The target is an AsnC family transcriptional regulator from Sulfitobacter, possibly a single domain of it. Its site is a largely charged surface of helices and adjoining loops, and the binder is an antibody Fv.

Target sequence: MSTCVFIQIRCRPGTTYKVAEAITLREIHSELYSTSGDFDLMMKAYIPSDKDVGVYINDNLLDIEGIERSLTTMTFKVF

Starting design: VH: QVQLVESGAEVKKPGSSVKVSCKASGGNFLKYAISWVRQAPGRGLEWMGRFGIRRSTANYAQNFPGRVTITADKSTSTVYMELRSLTSDDTAVYYCARISNSLSLDVWGQGTMVTVSS VL: AIRMTQSPSTLSASVGDRVTITCRASQTIGSSLAWYQQKPGKAPKLLIYDASKLHSGVPSRFSGSGSGTEFTLTISSLQPDDFATYYCQQYYLFTPPTFGQGTRLEIK

This is the structural model for those sequences.
Amino acid sequence: MSTCVFIQIRCRPGTTYKVAEAITLREIHSELYSTSGDFDLMMKAYIPSDKDVGVYINDNLLDIEGIERSLTTMTFKVF
Amino acid sequence: QVQLVESGAEVKKPGSSVKVSCKASGGNFLKYAISWVRQAPGRGLEWMGRFGIRRSTANYAQNFPGRVTITADKSTSTVYMELRSLTSDDTAVYYCARISNSLSLDVWGQGTMVTVSS
Amino acid sequence: AIRMTQSPSTLSASVGDRVTITCRASQTIGSSLAWYQQKPGKAPKLLIYDASKLHSGVPSRFSGSGSGTEFTLTISSLQPDDFATYYCQQYYLFTPPTFGQGTRLEIK
């Protein structure tokens, strides 16, 4: 069982692709895109349902060098 | 305290294969990818490939075409590197190393000496 | 592949000396560079990452600098424990990692 979330990631200038590579090597993403706007990356991820979403993201994503902030959007229903 | 412990030294004949193990303890096994790096006697360090644990994704250096296979056993927290079709040029110490938060190699196994001789 | 070239290949120095080891990349690697210390019969040990950041537990006499293609490792006052071989390594953006050929630091 897993919970689908979308995570927008803001990176320090010049670090976006390094952060993307770190995410890729941890294999925490289902999809990962570079984006324009207030955030630099958009990640779709599936969080194990037996894990606290916030703790999981903090432990597996947010310690990557270059991440300034993130915004997690929870999902409820897939169509 | 994250530790990587490798299997013992091996002596192999040309044409055979070797499989080195790397057991992780004291950390989150799924979180960090593992690199394999070798060092021939008196020589520098050579990257062989890496393995993402969570999804079992391997990426190999171009200079080992078709000869390297990296796998893992999640139940024992162990990564394996198999090198096939050995020659005397493959005599080296083989290290596993963890890819850190910054992508540097922050934790290393103690190394496995593989000697290839007839 | 990105070639990493270290200089000097061998360096002789005395306890208390300041030493500098240089690493050059064949193309820009930004700050994606690490320095490792290796003693005979032992695995490499991470000293510096991202060109200038000191790894946890590493003595402050070690420092790194540079960006782009030119990088240096400096030891401000050599201790007996610092006699070893030093390697630089690049990990630039989706490229295969490569190492410098090493610099052996010997007691004079």

Every structure and outcome here comes from computer prediction, and none has been tested experimentally. Antibody residues carry the prefix H: or L: and are numbered sequentially along each chain; residues without a prefix are the target's. Each mutant is compared with the baseline, the best design up to that point.

H:Gly52Leu + H:Arg55Tyr is strongly disfavored by the calculation. In the baseline's CDR-H2, H:Gly52 grazes Leu25 and Glu27, while H:Arg55 lies against Glu27 and hydrogen-bonds to it and to the His29 backbone. The mutant cannot be placed reliably, so its contacts are unknown. Crowding by the leucine or loss of positive charge near Glu27 could be responsible.

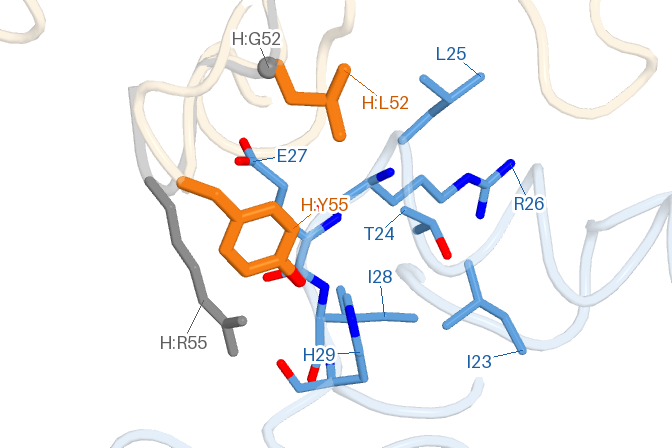
H:Gly52Leu + H:Arg55Tyr laid onto the baseline pose near Leu25, Glu27 and His29, with old side chains gray, new ones orange and target residues blue. Each close-up shows one of several predicted models, with close polar atoms joined by dashes; the text counts only contacts that most of the models share.

With H:Arg54Tyr + H:Leu103Tyr, predicted binding is much weaker. H:Arg54 in CDR-H2 reaches across Glu27 and Ile28 and hydrogen-bonds to Tyr56, Asn60 and the Arg26 backbone. H:Leu103 in CDR-H3 rests on the helix at Lys18, Glu21 and Ala22. Rigid aromatic rings may fit these sites poorly, but no dependable pose emerges to show which matters.

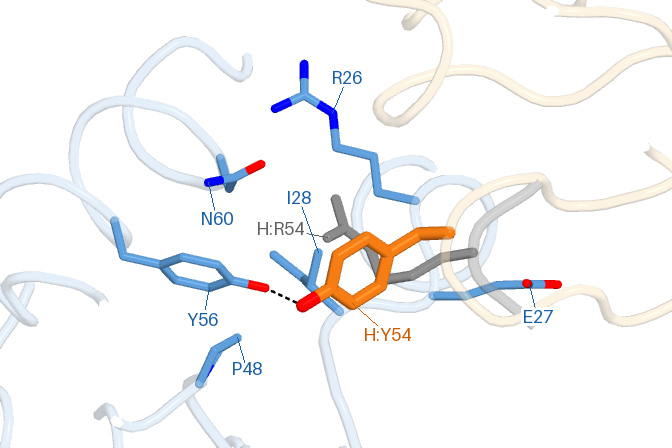
H:Arg54Tyr with Arg26, Glu27, Ile28, Tyr56 and Asn60.

H:Ile53Phe + H:Leu103Pro leaves predicted binding about the same, and the baseline stays. H:Phe53 keeps the main-chain hydrogen bond to Glu27, which needs no particular side chain. H:Pro103 trades the leucine's helix contacts for Leu25. Several neighboring contacts go, but H:Arg55 engages His29 more fully, which may compensate.

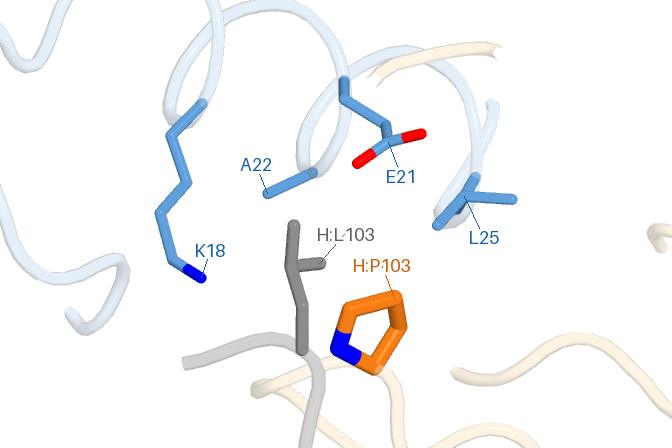
H:Leu103Pro with Lys18, Glu21, Ala22 and Leu25.

The calculation disfavors H:Arg54Thr + H:Asn101Trp. H:Thr54 still holds Glu27 and the Arg26 backbone but loses Ile28, Tyr56 and Asn60, presumably because it is too short. In CDR-H3, H:Trp101 leans on Ile64 and Glu65, giving up the asparagine's hydrogen bonds to Arg26, Asp63 and the Glu65 backbone. Either loss could explain the result.

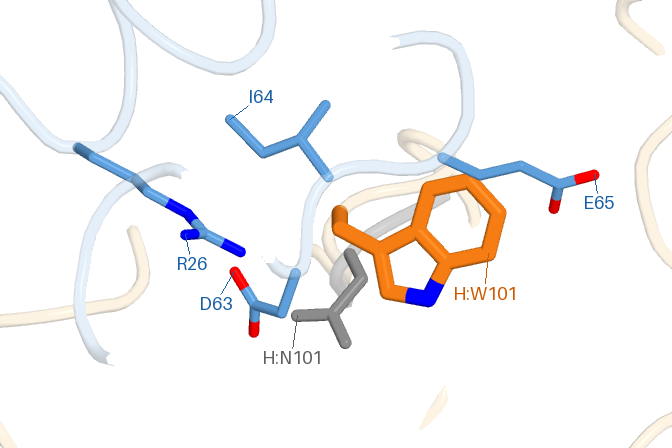
H:Asn101Trp with Arg26, Asp63, Ile64 and Glu65.

H:Gly52Arg + H:Ile53Pro is favored by the calculation and becomes the baseline. Where glycine hardly reached the target, H:Arg52 lies along Leu25 and Glu27 and hydrogen-bonds to the Thr24 backbone. H:Pro53 has no lasting contact, and positions H:53 and H:54 both lose their main-chain bonds to Glu27. A long, positive side chain beside that glutamate plausibly outweighs the loss, though proline may also help by stiffening the loop.

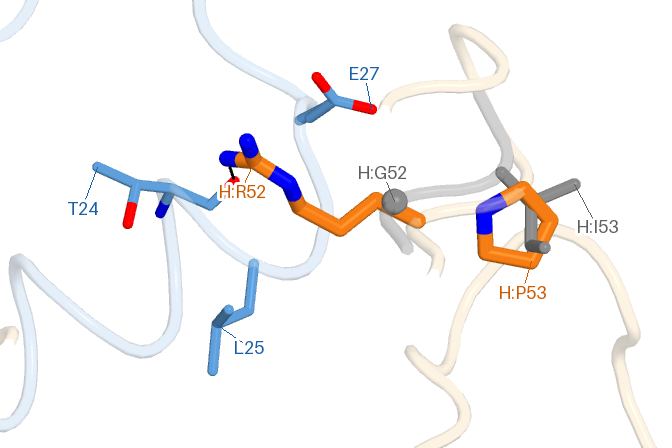
H:Gly52Arg + H:Ile53Pro with Thr24, Leu25 and Glu27.

H:Tyr32Trp + L:Phe94Thr makes no appreciable difference to predicted binding and is not kept. Either ring at H:32 in CDR-H1 only skims Arg26 and Asp63. In CDR-L3, L:Phe94 covers Ala20 and Glu21 and bonds to Glu21 through its main chain, whereas L:Thr94 just brushes Glu21. L:Leu93 also leaves Tyr17. The contacts do not explain why these losses cost so little.

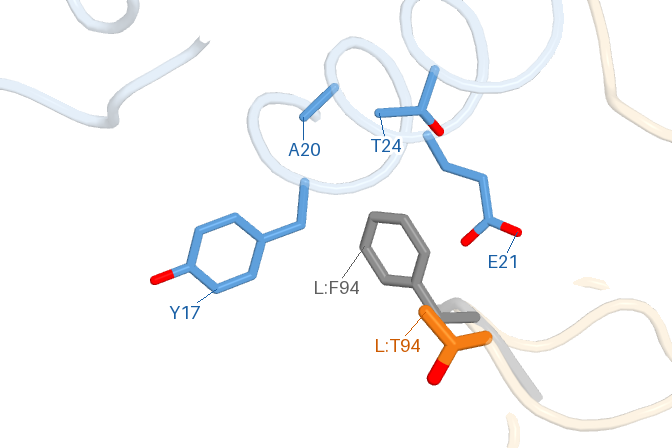
L:Phe94Thr with Tyr17, Ala20, Glu21 and Thr24.

For H:Asn101Val + H:Ser102Ala, the calculation shows no real preference, so the baseline stands. H:Val101 loses the asparagine's hydrogen bonds to Arg26 and Asp63. H:Ala102 loses the serine's main-chain bond to Lys18 and its contact with Glu65. Both new residues touch the target only lightly. Exposed hydrogen bonds compete with water, which may be why these seem dispensable.

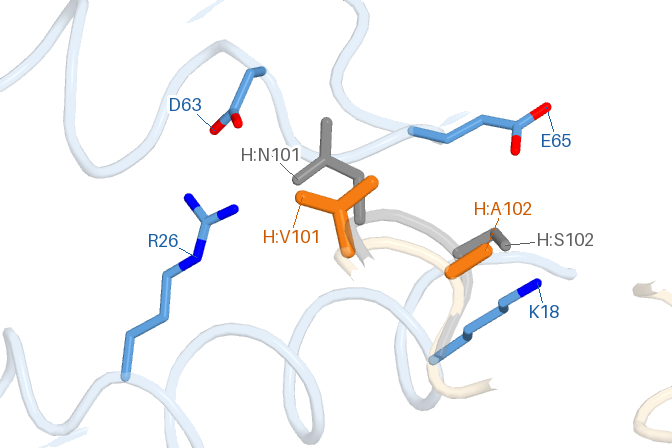
H:Asn101Val + H:Ser102Ala with Lys18, Arg26, Asp63 and Glu65.

Predicted binding is stronger with H:Ser102Asn + L:Gly30Arg, and both substitutions are carried forward. H:Asn102 stays against Glu65 without the bond to Lys18, and H:Asn101 loses its bonds to the Arg26 and Asp63 side chains. L:Arg30 in CDR-L1, like the glycine, makes no persistent contact. The contacts do not account for the gain, although added positive charge may suit this acidic site from a distance.

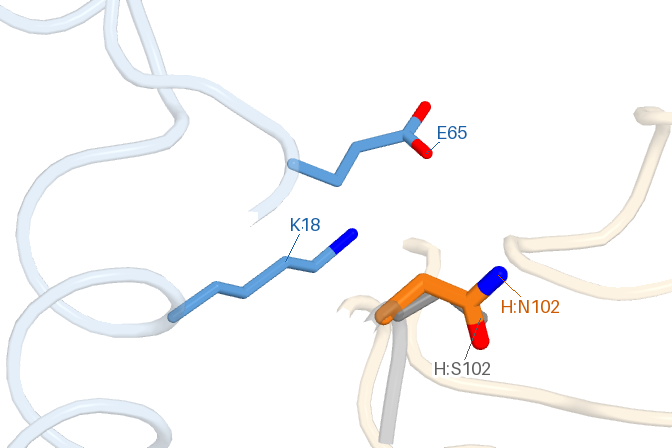
H:Ser102Asn with Lys18 and Glu65.

H:Arg54Tyr + L:Asp50Ser weakens predicted binding. H:Tyr54 keeps contact with Glu27 and a hydrogen bond to Tyr56, but misses Ile28, Asn60 and the Arg26 backbone. In CDR-L2, L:Ser50 removes a like-charge encounter with Glu65 at the price of the salt bridge to Lys18. Both substitutions give up a charged partner for the target, and their costs cannot be separated.

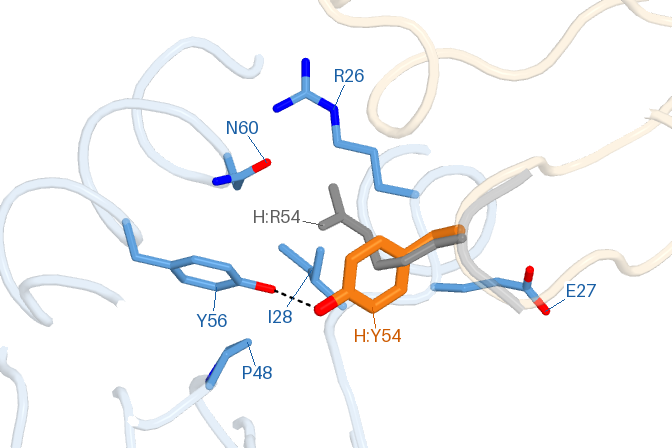
H:Arg54Tyr with Arg26, Glu27, Ile28, Tyr56 and Asn60.

H:Tyr32Asn + H:Arg55Thr is disfavored by the calculation. H:Asn32 retains only a glancing contact with Arg26, losing the tyrosine's with Asp63. H:Thr55 still touches and hydrogen-bonds to Glu27, but it is uncharged and no longer reaches the His29 backbone. L:Tyr49 gains a bond to Glu65. Since H:32 makes so little contact, the lost arginine is the likelier cause.

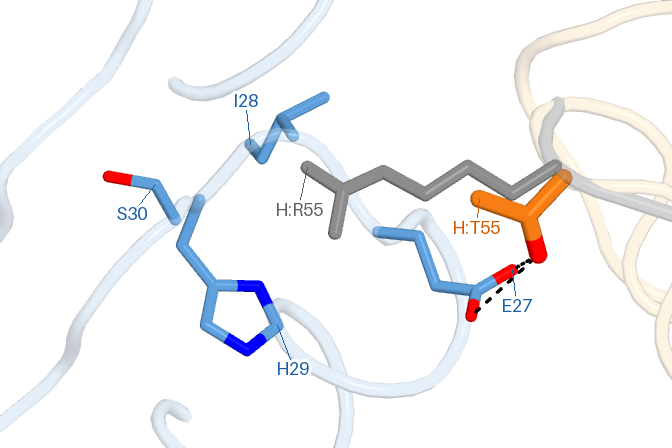
H:Arg55Thr with Glu27, Ile28, His29 and Ser30.

The calculation favors L:Tyr49Trp + L:Phe94Trp, which becomes the baseline. L:Trp49, a framework residue, sits against Glu65 as the tyrosine did, and L:Trp94 preserves the contacts with Ala20 and Glu21, main-chain bond included. Glu65 loses both its salt bridge with L:Lys53 and its unfavorable closeness to L:Asp50. The larger rings may cover the same residues more fully, but neither can be credited alone.

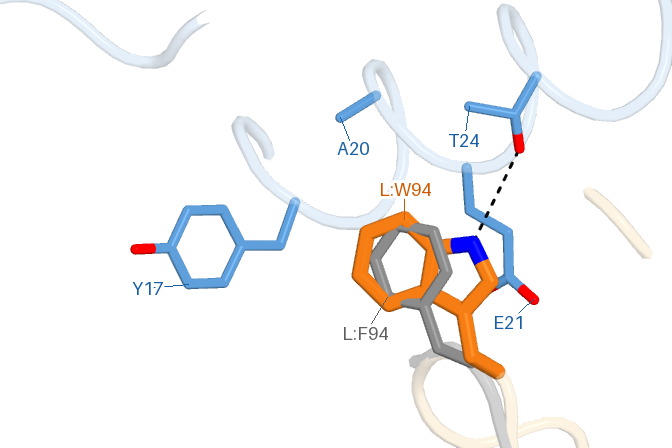
L:Phe94Trp with Tyr17, Ala20, Glu21 and Thr24.

With H:Leu103Pro + L:Ser31Asn, predicted binding is weaker. L:Asn31 in CDR-L1 hydrogen-bonds to Lys18 just as the serine does. H:Pro103 abandons Lys18, Glu21 and Ala22 and only grazes Leu25. H:Asn101 and H:Asn102 both let go of Glu65, although H:Asn101 regains bonds to Arg26 and Asp63. This proline was tolerated earlier, when it sat more firmly on Leu25, so its cost appears to depend on context.

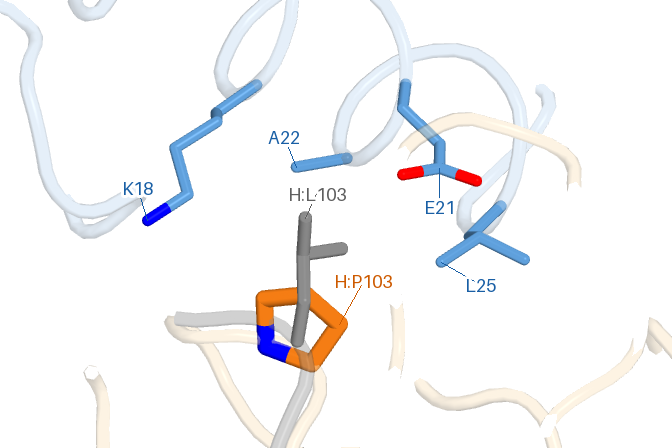
H:Leu103Pro with Lys18, Glu21, Ala22 and Leu25.

Predicted binding is far weaker for H:Arg54Lys + H:Asn102Val. H:Lys54 keeps the charge, the Glu27 contact and the Tyr56 bond, yet loses Ile28, Asn60 and the Arg26 backbone. Its amine probably cannot bridge partners as arginine's broad guanidinium group does. H:Val102 remains against Glu65 but may contribute too, as neighboring H:Asn101 loses its main-chain bond to that residue.

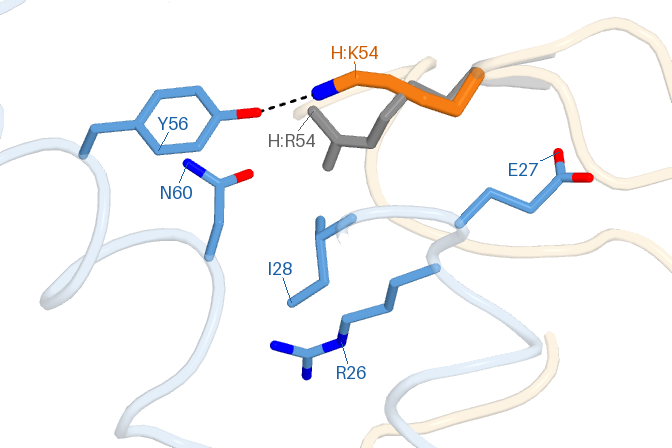
H:Arg54Lys with Arg26, Glu27, Ile28, Tyr56 and Asn60.

The calculation heavily disfavors H:Lys31Tyr + H:Arg54Trp. In the baseline's CDR-H1, H:Lys31 lies along Arg26 despite their like charges, hydrogen-bonds to the Asp59 backbone and forms a salt bridge with Asp63. The mutant replaces both this residue and the well-connected H:Arg54 with bulky, neutral rings. Its pose is too uncertain to read, but lost charge and poor fit are plausible causes.

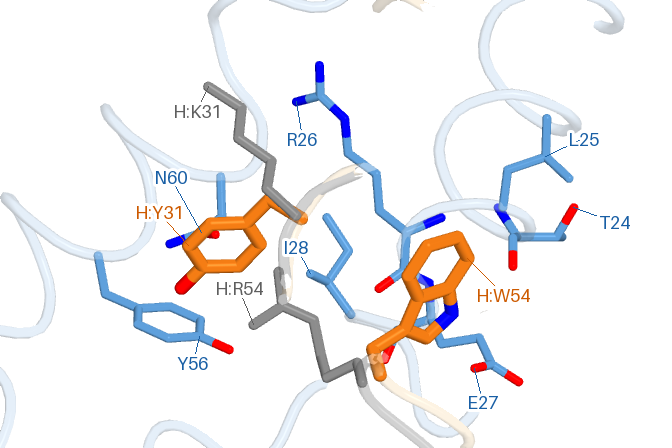
H:Lys31Tyr + H:Arg54Trp laid onto the baseline pose near Arg26, Glu27, Tyr56 and Asn60.

H:Lys31Arg + H:Asn102Asp gives weaker predicted binding. H:Arg31 keeps the Asp59 backbone bond and adds contact with that residue, but loses the Asp63 salt bridge while staying close to positive Arg26. H:Tyr32 picks up a hydrogen bond to Asp63. H:Asp102 meanwhile sets a negative charge against Glu65, so the charge pairing looks poorer at both positions.

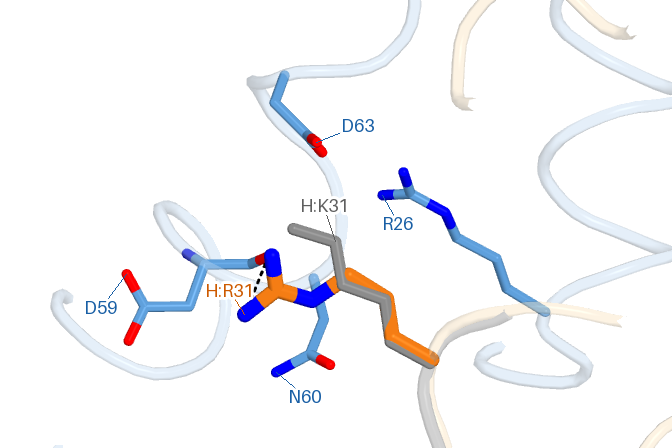
H:Lys31Arg with Arg26, Asp59, Asn60 and Asp63.

H:Arg52Gly + L:Trp49Tyr, which restores two starting residues, is disfavored by the calculation. H:Gly52 loses Thr24 and Leu25 and scarcely meets Glu27, L:Tyr49 only skims Glu65, and L:Ser31 loses its bond to Lys18. The L:Lys53 salt bridge to Glu65 returns, along with the nearby L:Asp50 charge and the H:Arg54 main-chain bond to Glu27. Because H:Pro53 and L:Trp94 remain, at least one of H:Arg52 and L:Trp49 appears to contribute in its own right.

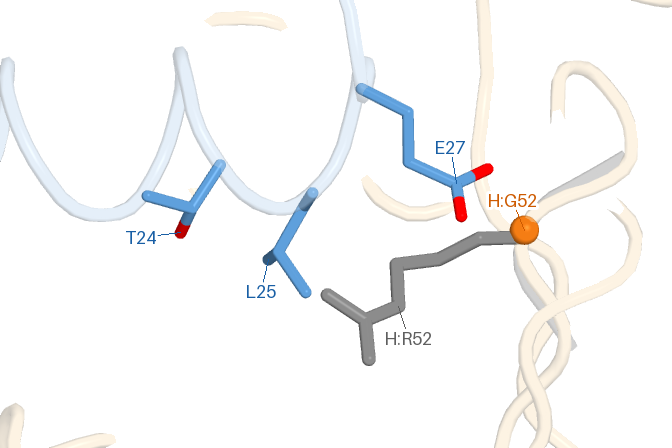
H:Arg52Gly with Thr24, Leu25 and Glu27.

H:Ala33Ile + H:Leu103Val makes predicted binding much weaker. H:Ile33 in CDR-H1 extends the alanine's Leu25 contact to Arg26, while H:Val103 leaves Lys18, Glu21 and Ala22 for Leu25. H:Lys31 slips off Arg26, H:Arg55 loses a bond to Glu27, and L:Trp94 shifts from Ala20 to Thr24. Two branched side chains converging on Leu25 may push the interface out of register.

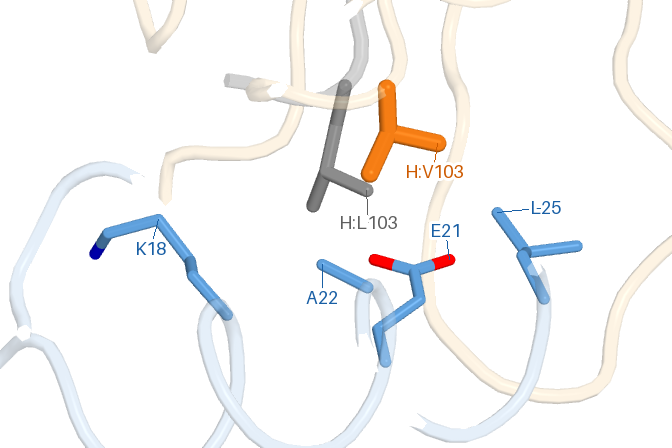
H:Leu103Val with Lys18, Glu21, Ala22 and Leu25.

The best design overall carries H:Gly52Arg + H:Ile53Pro + H:Ser102Asn + L:Gly30Arg + L:Tyr49Trp + L:Phe94Trp. Its predicted binding is much stronger than the starting design's, and its interface is modelled with confidence.

Final design: VH: QVQLVESGAEVKKPGSSVKVSCKASGGNFLKYAISWVRQAPGRGLEWMGRFRPRRSTANYAQNFPGRVTITADKSTSTVYMELRSLTSDDTAVYYCARISNNLSLDVWGQGTMVTVSS VL: AIRMTQSPSTLSASVGDRVTITCRASQTIRSSLAWYQQKPGKAPKLLIWDASKLHSGVPSRFSGSGSGTEFTLTISSLQPDDFATYYCQQYYLWTPPTFGQGTRLEIK

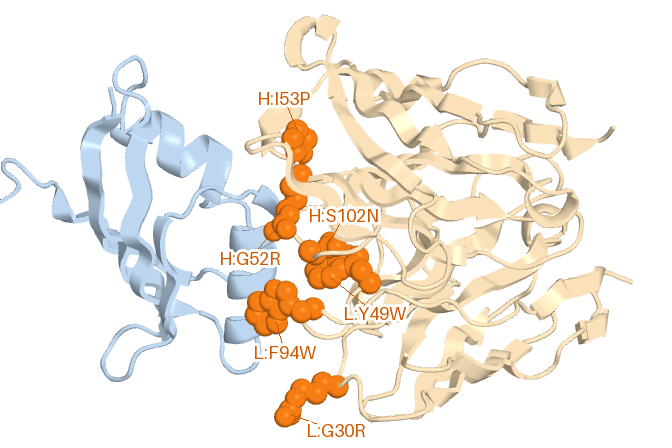
The final complex, with the target pale blue, the binder pale orange and side chains that differ from the start as orange spheres.

The predictions favor long, positive side chains around Glu27, though every substitution was tested in a pair and individual roles are inferred. H:Arg54 has the most consistent support: it links Tyr56, Asn60 and the Arg26 backbone, and every mutant replacing it is disfavored, even with lysine. H:Arg52 and H:Arg55 extend this hold to the Thr24 and His29 backbones. Lysine at H:31 suits Asp63, and aspartate at L:50 suits Lys18.

On the helix, the calculation prefers leucine at H:103 against Lys18, Glu21 and Ala22, with a small H:Ala33 beside Leu25. Tryptophans at L:94, over Ala20 and Glu21, and at L:49, against Glu65, are favored together, while neutral, polar H:Asn102 also sits well beside Glu65. H:Pro53 and L:Arg30 belong to favored pairs without steady target contact, and the side-chain hydrogen bonds of H:Asn101 appear expendable.

The predictions argue against aromatic or shorter replacements for the CDR-H2 arginines, negative charge at H:102 and extra branched bulk around Leu25. Tyrosine, valine and proline at H:103 are also poor bets, although proline is tolerated in one setting.